# Shaping an antibody against a helix-and-loop patch of a MarR regulator

How does an antibody grip a surface where charged side chains alternate with residues that have almost no side chain at all? Charges call for complementary partners, while glycine and alanine leave shallow patches and exposed backbone to cover. This site on a MarR-family DNA-binding transcriptional regulator from Actinomycetes poses both problems.

Target sequence: MLVTLGDNHLLVKGGRLPVVPSRSGPDRADRPDAQTYASSLAFLSSQIGARSAELFADRLSGLGMSPREFAVLSNLDNSRQPLNQQAIAEALGMHRNNVVALVDALEDKGWLRRHRASDDRRAFTLRPTAAGLRVLRRAHGIVADLDAVLAADLSDTQVTQLRNLLLDVAAHLGLAAGVHPHLAARRRR

Starting antibody Fv: VH: EVQLVESGGGLVQPGGSLRLSCAASGFTVDLYGMHWVRQAPGKGLEWVASINLLLEITSYADSVKGRFTISADTSKNTAYLQMNSLRAEDTAVYYCARLVLGSGDDVEPRDYWGQGTLVTVSS VL: DIQMTQSPSSLSASVGDRVTITCRASQSISNNLAWYQQKPGKAPKLLIYSASSLASGVPSRFSGSRSGTDFTLTISSLQPEDFATYYCQQFSFRPFKFTFGQGTKVEIK

Co-folded model of the target and the binder:
């Protein structure tokens, strides 16, 4: 039996409709003002992500580092091969002119150096300096401490469960490791 | 809410010493740079000293180097300016500040300033 | 060390005027320049960071620009509350230092 109801109707043909499961319990009553939209995973993750990005950028500002500068240094540190500005632009999904500005700022701070390839006058390779690697390690410490801020009211068990659920969702959505600094800060052994 | 509260200003004779304090709330002093900026009566702003515990840097204006020492106590969330060998030209309102380090990224950074504390160096 | 030369030292203007204040750095400082407003008896307030970025809560009549080592603060249509002293301020990492310009007092004509 098919049943058609309004715009979002279900058609049921030749059978009985299932009994709608009832849910009861204090959990729904304990969250006043909650609406389906306000409790949706898409809304919550958007709001938490925006707040996390603000906290991340604010904490990095104590080093005089921007999130984009962090991403450049991290990519240089993680690469086994020397990278040029074009390779960084591709890795970060950025226009080349914006990468030039980031590299200039990092060099001005003494955190990276350009090296000219002897046979290609336009292809500079980029390398972190010792000072750049020190500040990057401090930036990783900031990222790790941010987890404690986000999870201040959670137990260690709840944090582990949350991390695993977020990794599962990230994998389903095709998000690359290292695109999200907090997930990339996890140790892999 | 971020707040900075200076204290320890006052009248002191030339050659004397004074310690200024800057009590911080709403953030921890080990996560951001702390700065002292002074303004002589009727004059412009002059940067005096900075400490950044993340970068492990202290720095001083040439006019105070060797006489002033900036420090921080993370357990009290307080920055200090120890001023020795004071001179008449050190007479100023001293501000404690958390200044922007020039990041141009998507975050809108904010400066924070205390109310200032007056230091008068005279006979 | 880096010196900041700010001009003019003072100016008189009327409400509605376009006001331009400049700072020149003695060497390249990239975009590491901020603009501050200070009213008598008050602490300074950030207007512009990173040479051209407007700070939160600052009216859009304020703008900053850079050409090489020359930096400009512009007030497109001066308002009564804009009569104040303005300072540029640079930061450098090497050496780790700050420098303020001498200030520009904007007075009502």
């Amino acid at each position: 039996m098919l049943v058609t109801l309004g715009d979002n109707h279900l058609l049921v043909k030749g059978g009985r409709l299932p009994v709608v499961p009832s849910r009861s319990g204090p959990d729904r009553a304990d969250r006043p003002d909650a609406q389906t939209y306000a409790s949706s995973l898409a809304f919550l993750s958007s709001q938490i992500g925006a707040r996390s990005a603000e906290l991340f950028a604010d904490r990095l500002s104590g080093l005089g580092m921007s999130p984009r500068e962090f991403a450049v240094l991290s990519n240089l540190d993680n690469s086994r091969q020397p990278l040029n500005q074009q390779a960084i632009a591709e890795a970060l999904g950025m226009h080349r002119n914006n990468v030039v500005a980031l590299v200039d700022a990092l060099e001005d701070k003494g955190w990276l150096r350009r090296h000219r390839a002897s046979d290609d006058r336009r292809a500079f390779t980029l390398r972190p300096t010792a000072a750049g690697l020190r500040v990057l390690r401090r930036a990783h410490g900031i990222v790790a401490d941010l987890d404690a801020v986000l999870a201040a009211d959670l137990s260690d068990t709840q944090v582990t469960q949350l991390r695993n659920l977020l990794l599962d969702v990230a994998a389903h959505l095709g998000l690359a490791a290292g695109v999200h600094p907090h997930l990339a800060a996890r140790r892999r052994r | 809410e971020v707040q900075l509260v200076e204290s320890g200003g006052g009248l002191v004779q030339p050659g004397g010493s004074l310690r200024l304090s800057c009590a911080a709330s709403g953030f921890t002093v080990d996560l951001y740079g702390m700065h002292w900026v002074r303004q002589a009566p009727g004059k412009g702003l002059e940067w005096v000293a900075s400490i950044n515990l993340l970068l492990e840097i202290t720095s001083y204006a040439d006019s105070v180097k060797g006489r002033f020492t900036i420090s921080a106590d993370t357990s009290k969330n307080t920055a200090y300016l120890q001023m020795n060998s004071l001179r008449a030209e050190d007479t100023a309102v001293y501000y404690c500040a958390r200044l922007v380090l020039g990041s141009g990224d998507d975050v809108e950074p904010r400066d924070y300033w205390g109310q200032g504390t007056l230091v008068t160096v005279s006979s | 060390d880096i010196q900041m030369t700010q001009s003019p030292s003072s100016l008189s203007a009327s409400v509605g005027d376009r006001v331009t204040i400049t700072c020149r750095a003695s060497q390249s400082i990239s975009n590491n320049l901020a603009w501050y407003q200070q009213k008598p008896g008050k602490a300074p307030k950030l207007l512009i960071y990173s040479a051209s970025s407007l700070a939160s809560g600052v009216p859009s009549r304020f703008s900053g620009s850079r050409s090489g080592t020359d930096f400009t603060l512009t007030i497109s249509s001066l308002q009564p509350e804009d009569f104040a002293t303005y300072y540029c301020q640079q930061f450098s990492f090497r050496p780790f230092k700050f420098t303020f310009g001498q200030g520009t007092k904007v007075e009502i004509k």

Every complex described here is a model, and every binding outcome is a prediction drawn from such models rather than a measurement. Antibody residues carry H: for the heavy chain or L: for the light chain and are numbered sequentially along each, while target residues have no prefix. Each mutant is built on, and compared with, the current lead, which is initially the starting Fv.

## Around D58 and W111

With H:Y32Q + L:F93Y + L:R94T in place, predicted binding is much weaker than for the current lead. In CDR-H1, H:Y32 hydrogen-bonds to D58 and rests against D58 and G62, whereas glutamine offers only a bond to the D58 backbone. In CDR-L3, L:Y93 retains the phenylalanine's contact with K109 and W111 and bonds to the G64 backbone. The short L:T94 merely grazes K109, giving up arginine's hydrogen bonds to the E107 and D108 backbone. The antibody shifts and H:L31 leaves R59, so no single loss can be blamed.

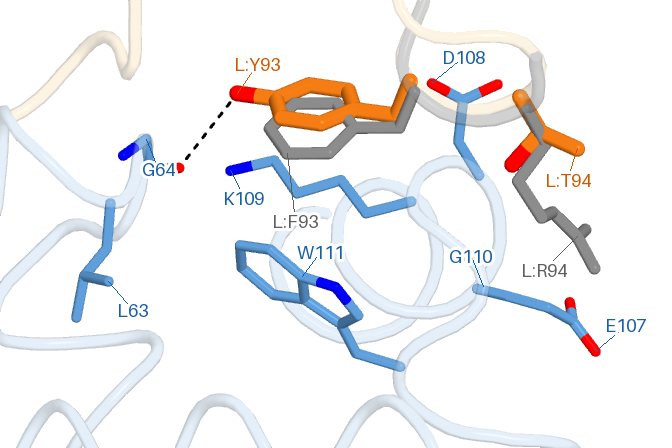
L:F93Y + L:R94T near G64 and E107 through W111, with old side chains in gray, new ones in orange and target residues in blue. Here and below, any dashes link polar atoms that lie close in one sampled model; the text goes by what most predictions agree on, which may be fewer bonds.

After H:Y32F + H:L101H, the antibody is predicted to hold the target more loosely. Phenylalanine still covers D58 and G62 but lacks the hydroxyl to bond with D58. In CDR-H3, histidine only skims S61 through G64, where leucine sat against G64. The pose moves, and H:L31 again loses R59. Both the hydroxyl and the aliphatic contact may matter.

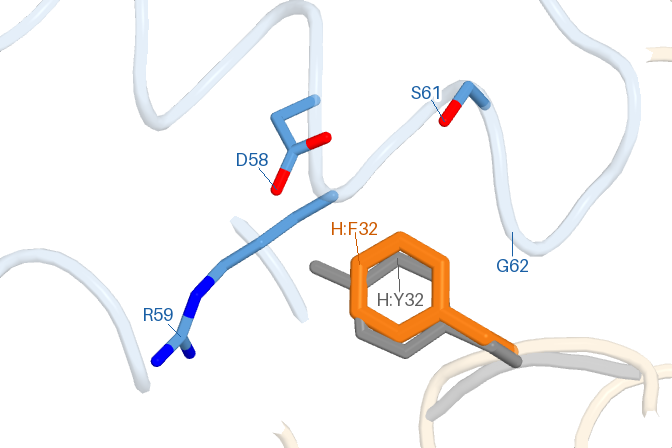
H:Y32F beside D58, R59, S61 and G62.

## The R138 edge and the nonpolar contacts

Predicted binding, given H:Y32K + H:E56K, drops sharply. No reliable pose emerges, so only the old contacts can guide us. Besides removing the tyrosine, this mutant reverses the charge of H:E56, the CDR-H2 residue that forms a salt bridge with R138. Lysine would probably repel that arginine.

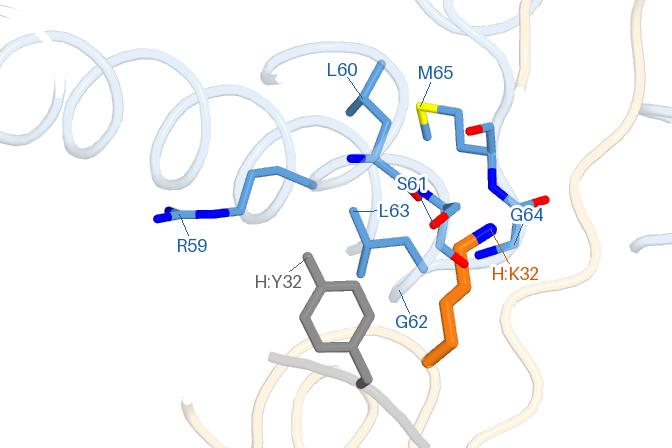
H:Y32K overlaid on the current lead's pose, with R59 through M65.

With H:L54I + L:F93P in place, binding is expected to be far weaker, and the placement is uncertain. H:L54 lies against G62 and L63 while its backbone bonds to R138. Isoleucine branches closer to the backbone and may fit this spot poorly. Proline removes the ring that meets G64, K109 and W111, and could also distort CDR-L3.

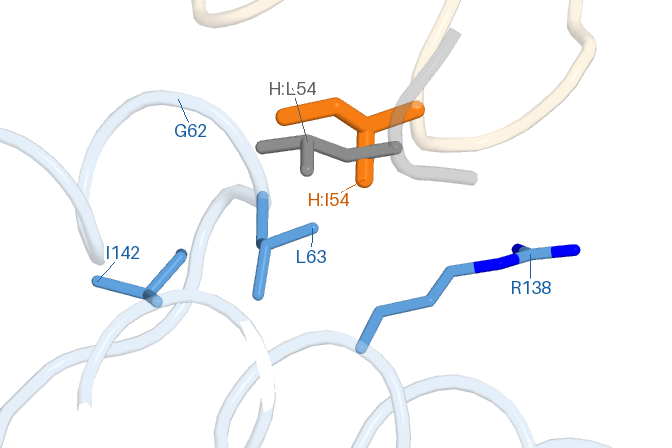
H:L54I among G62, L63, R138 and I142.

After H:V107I + L:F93D, the modelled grip is much looser, again without a dependable pose. Isoleucine modestly enlarges the valine that touches A57. Aspartate is the more drastic change, putting a charge where an aromatic ring meets W111, although the two effects cannot be separated.

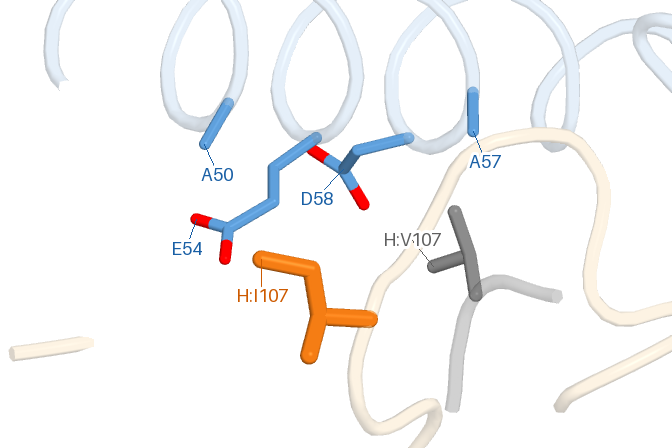
H:V107I overlaid on the current lead's pose, near A50, E54, A57 and D58.

Computed binding, given H:E56L + L:R94S, falls steeply, and the complex cannot be modelled with confidence. Leucine cannot form the salt bridge with R138, and serine is probably too short to reach the E107 and D108 backbone. Polar links on both chains are likely lost together.

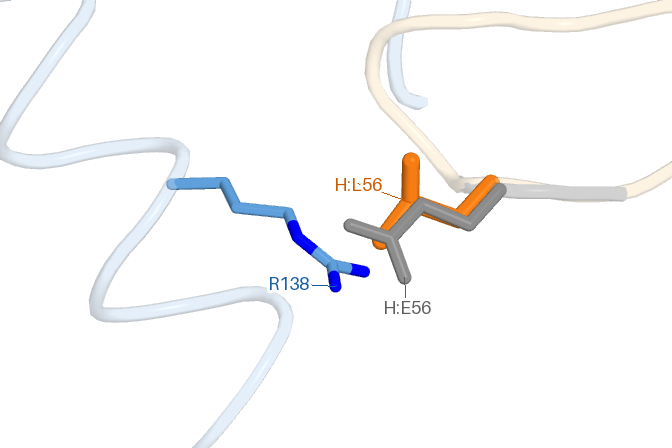
H:E56L overlaid on the current lead's pose, beside R138.

## CDR-H3 and the stretch from A57 to R68

With H:D105S + L:I29R in place, predicted binding is stronger than for the current lead. H:D105 contacts P67 and R68 and bonds to the R68 backbone, while serine only brushes A57 and S66. The pose adjusts, however, and H:S103 settles against G64 and M65. Neither residue at L:29, in CDR-L1, touches the target consistently. The direct contacts do not explain the gain, though a better-seated CDR-H3 might. This mutant becomes the current lead.

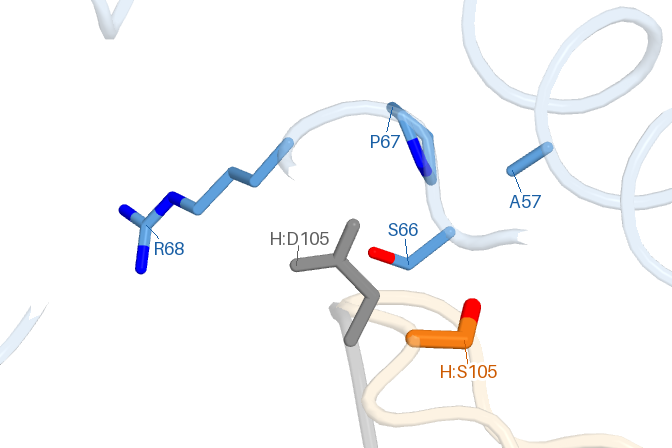
H:D105S with A57, S66, P67 and R68.

After H:L31S + H:L101I + H:V107Y, the antibody is expected to hold on more tightly. Serine gives up most of leucine's contact with R59, and isoleucine preserves the contact with G64. Tyrosine rests on A57, where valine touched both E54 and A57. The pose shifts and H:S103 loses its new contacts. A broad ring may suit the shallow surface at alanine, but the credit cannot be divided. All three substitutions carry forward.

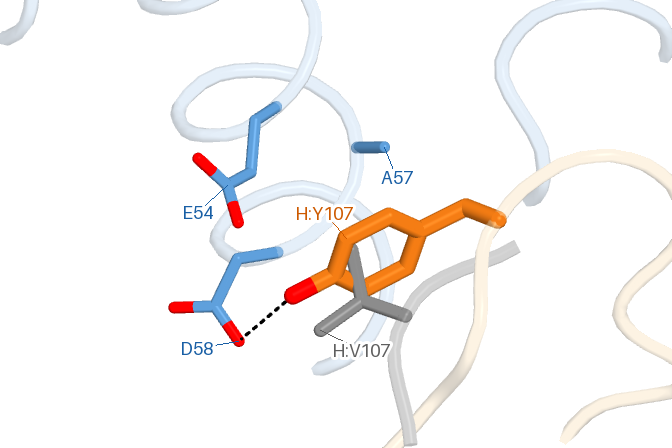
H:V107Y next to E54, A57 and D58.

Predicted binding, given H:G102A + L:F93D, drops. Alanine adds contact with S61 and G64, where glycine hardly reaches G64. In the shifted pose, L:R29 forms a salt bridge with D108 and H:E56 gains packing against R138. Yet L:D93 keeps only K109, losing G64 and W111, and that loss plausibly outweighs the additions.

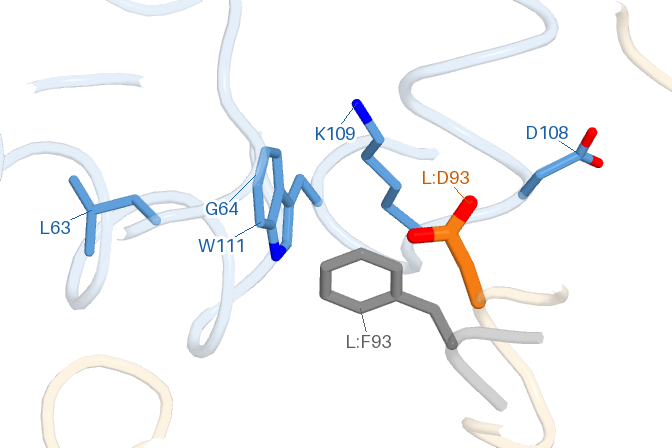
L:F93D amid L63, G64, D108, K109 and W111.

## The heavy-chain loops around G62 and G64

With H:G26P + H:G33K in place, computed binding is far weaker and no trustworthy pose is found. These CDR-H1 glycines scarcely touch L10 and G62, respectively, so lost contacts explain little. Glycine permits backbone shapes and tight spaces that other residues do not, and replacing it may disturb the loop.

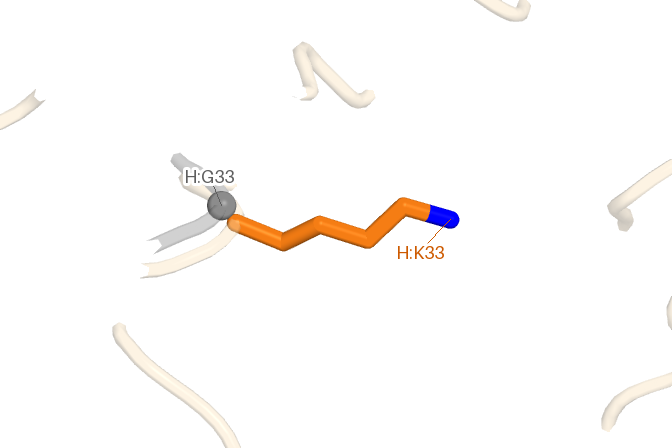
H:G33K overlaid on the current lead's pose, with no target residue close enough to be drawn.

After H:S31R + H:G102S, the antibody is predicted to hold on about as tightly as the current lead. H:S102 gains contact with S61 and G64, and as the pose moves L:R29 pairs with D108. However, H:R31 brings a positive charge close to R59. The effects may cancel, and neither substitution is kept.

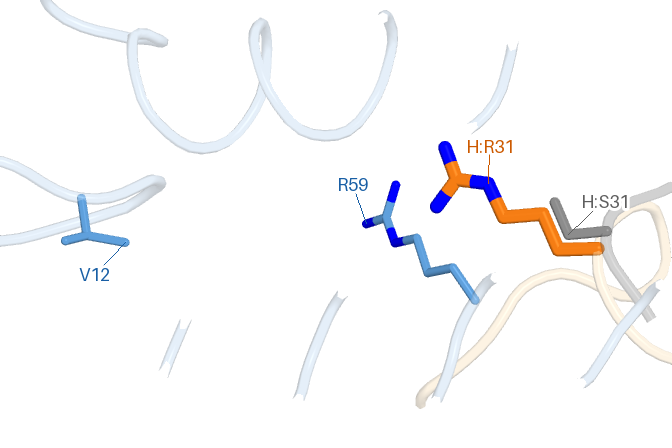
H:S31R with V12 and R59.

Modelled binding, given H:N52F + H:I101V, declines. In CDR-H2, asparagine hydrogen-bonds to the exposed G62 backbone, which a phenylalanine side chain cannot do. The ring makes only glancing contact as the pose shifts. Valine, shorter than isoleucine, falls away from G64. Either change could loosen the fit around this turn.

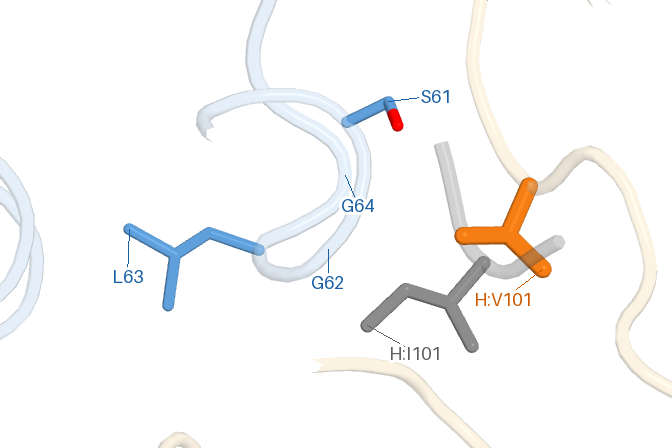
H:I101V facing S61 through G64.

With H:Y32E + H:L54Y + L:F93L in place, predicted binding is much weaker, and the pose is unresolved. Glutamate would put a negative charge near D58, tyrosine may crowd leucine's place against G62 and L63, and L:L93 offers W111 no aromatic ring.

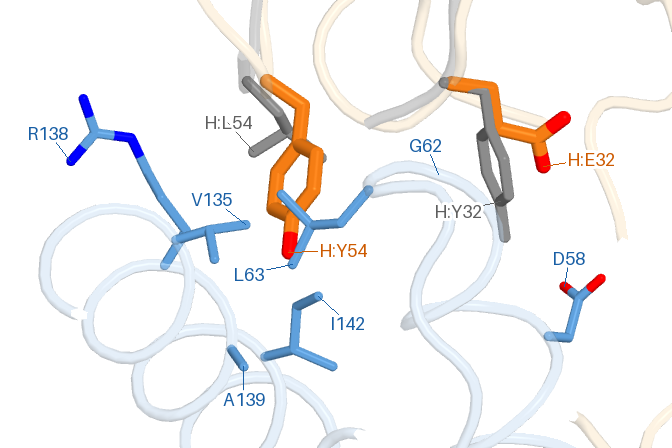
H:L54Y + H:Y32E overlaid on the current lead's pose, near D58, G62, L63 and R138.

After H:G102T + H:P109Y, the antibody is predicted to grip more tightly. With some movement of the pose, threonine lies against G64 and S66, extending glycine's faint contact. Tyrosine covers A57 and S61, where proline had no lasting contact. Both appear to fill unused surface, and both are kept.

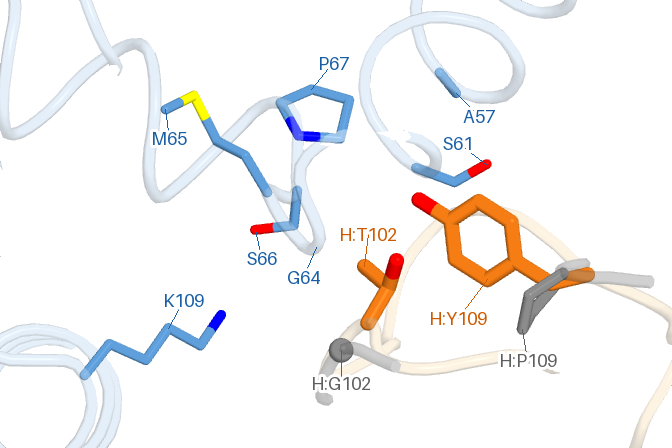
H:G102T + H:P109Y along A57, S61 and G64 through P67.

## The assembled interface

The best design overall combines H:L31S + H:L101I + H:G102T + H:D105S + H:V107Y + H:P109Y + L:I29R. It is predicted to bind far better than the starting Fv, and its interface is modelled with confidence. Here H:Y107 spans A53, A57 and P67, and H:D106 forms a salt bridge with R68.

Final sequence: VH: EVQLVESGGGLVQPGGSLRLSCAASGFTVDSYGMHWVRQAPGKGLEWVASINLLLEITSYADSVKGRFTISADTSKNTAYLQMNSLRAEDTAVYYCARLVITSGSDYEYRDYWGQGTLVTVSS VL: DIQMTQSPSSLSASVGDRVTITCRASQSRSNNLAWYQQKPGKAPKLLIYSASSLASGVPSRFSGSRSGTDFTLTISSLQPEDFATYYCQQFSFRPFKFTFGQGTKVEIK

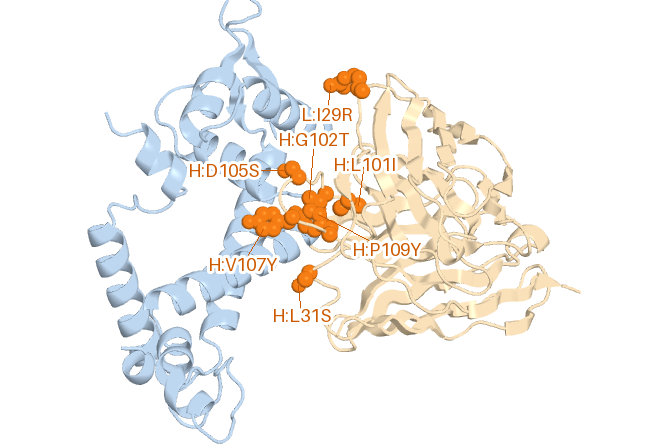
The whole final complex, with the target in pale blue, the antibody in pale orange and side chains that differ from the start as orange spheres.

## What this target wants

The predictions favor complementary partners for the target's charges: H:Y32 and H:R98 at D58, and acidic H:E56 and H:D106 at R138 and R68. Exposed backbone suits hydrogen-bond donors, with H:N52 at G62 and the long H:R94-type reach supplied on the light chain by L:R94 at E107 and D108. Nonpolar contact comes from H:L54 and H:L55 at L63, and from L:F93 at K109 and W111.

The shallow surface from A53 to P67 appears to reward fuller coverage by CDR-H3, with tyrosines at H:107 and H:109, leucine or isoleucine at H:101, and a small residue such as threonine at H:102.

The models argue against placing like charges near D58, R59 or R138, shortening L:R94 or H:I101, and replacing H:Y32, H:L54, L:F93 or the CDR-H1 glycines, even where a replacement looks conservative. Because every mutant combines substitutions, these preferences remain inferences about individual positions.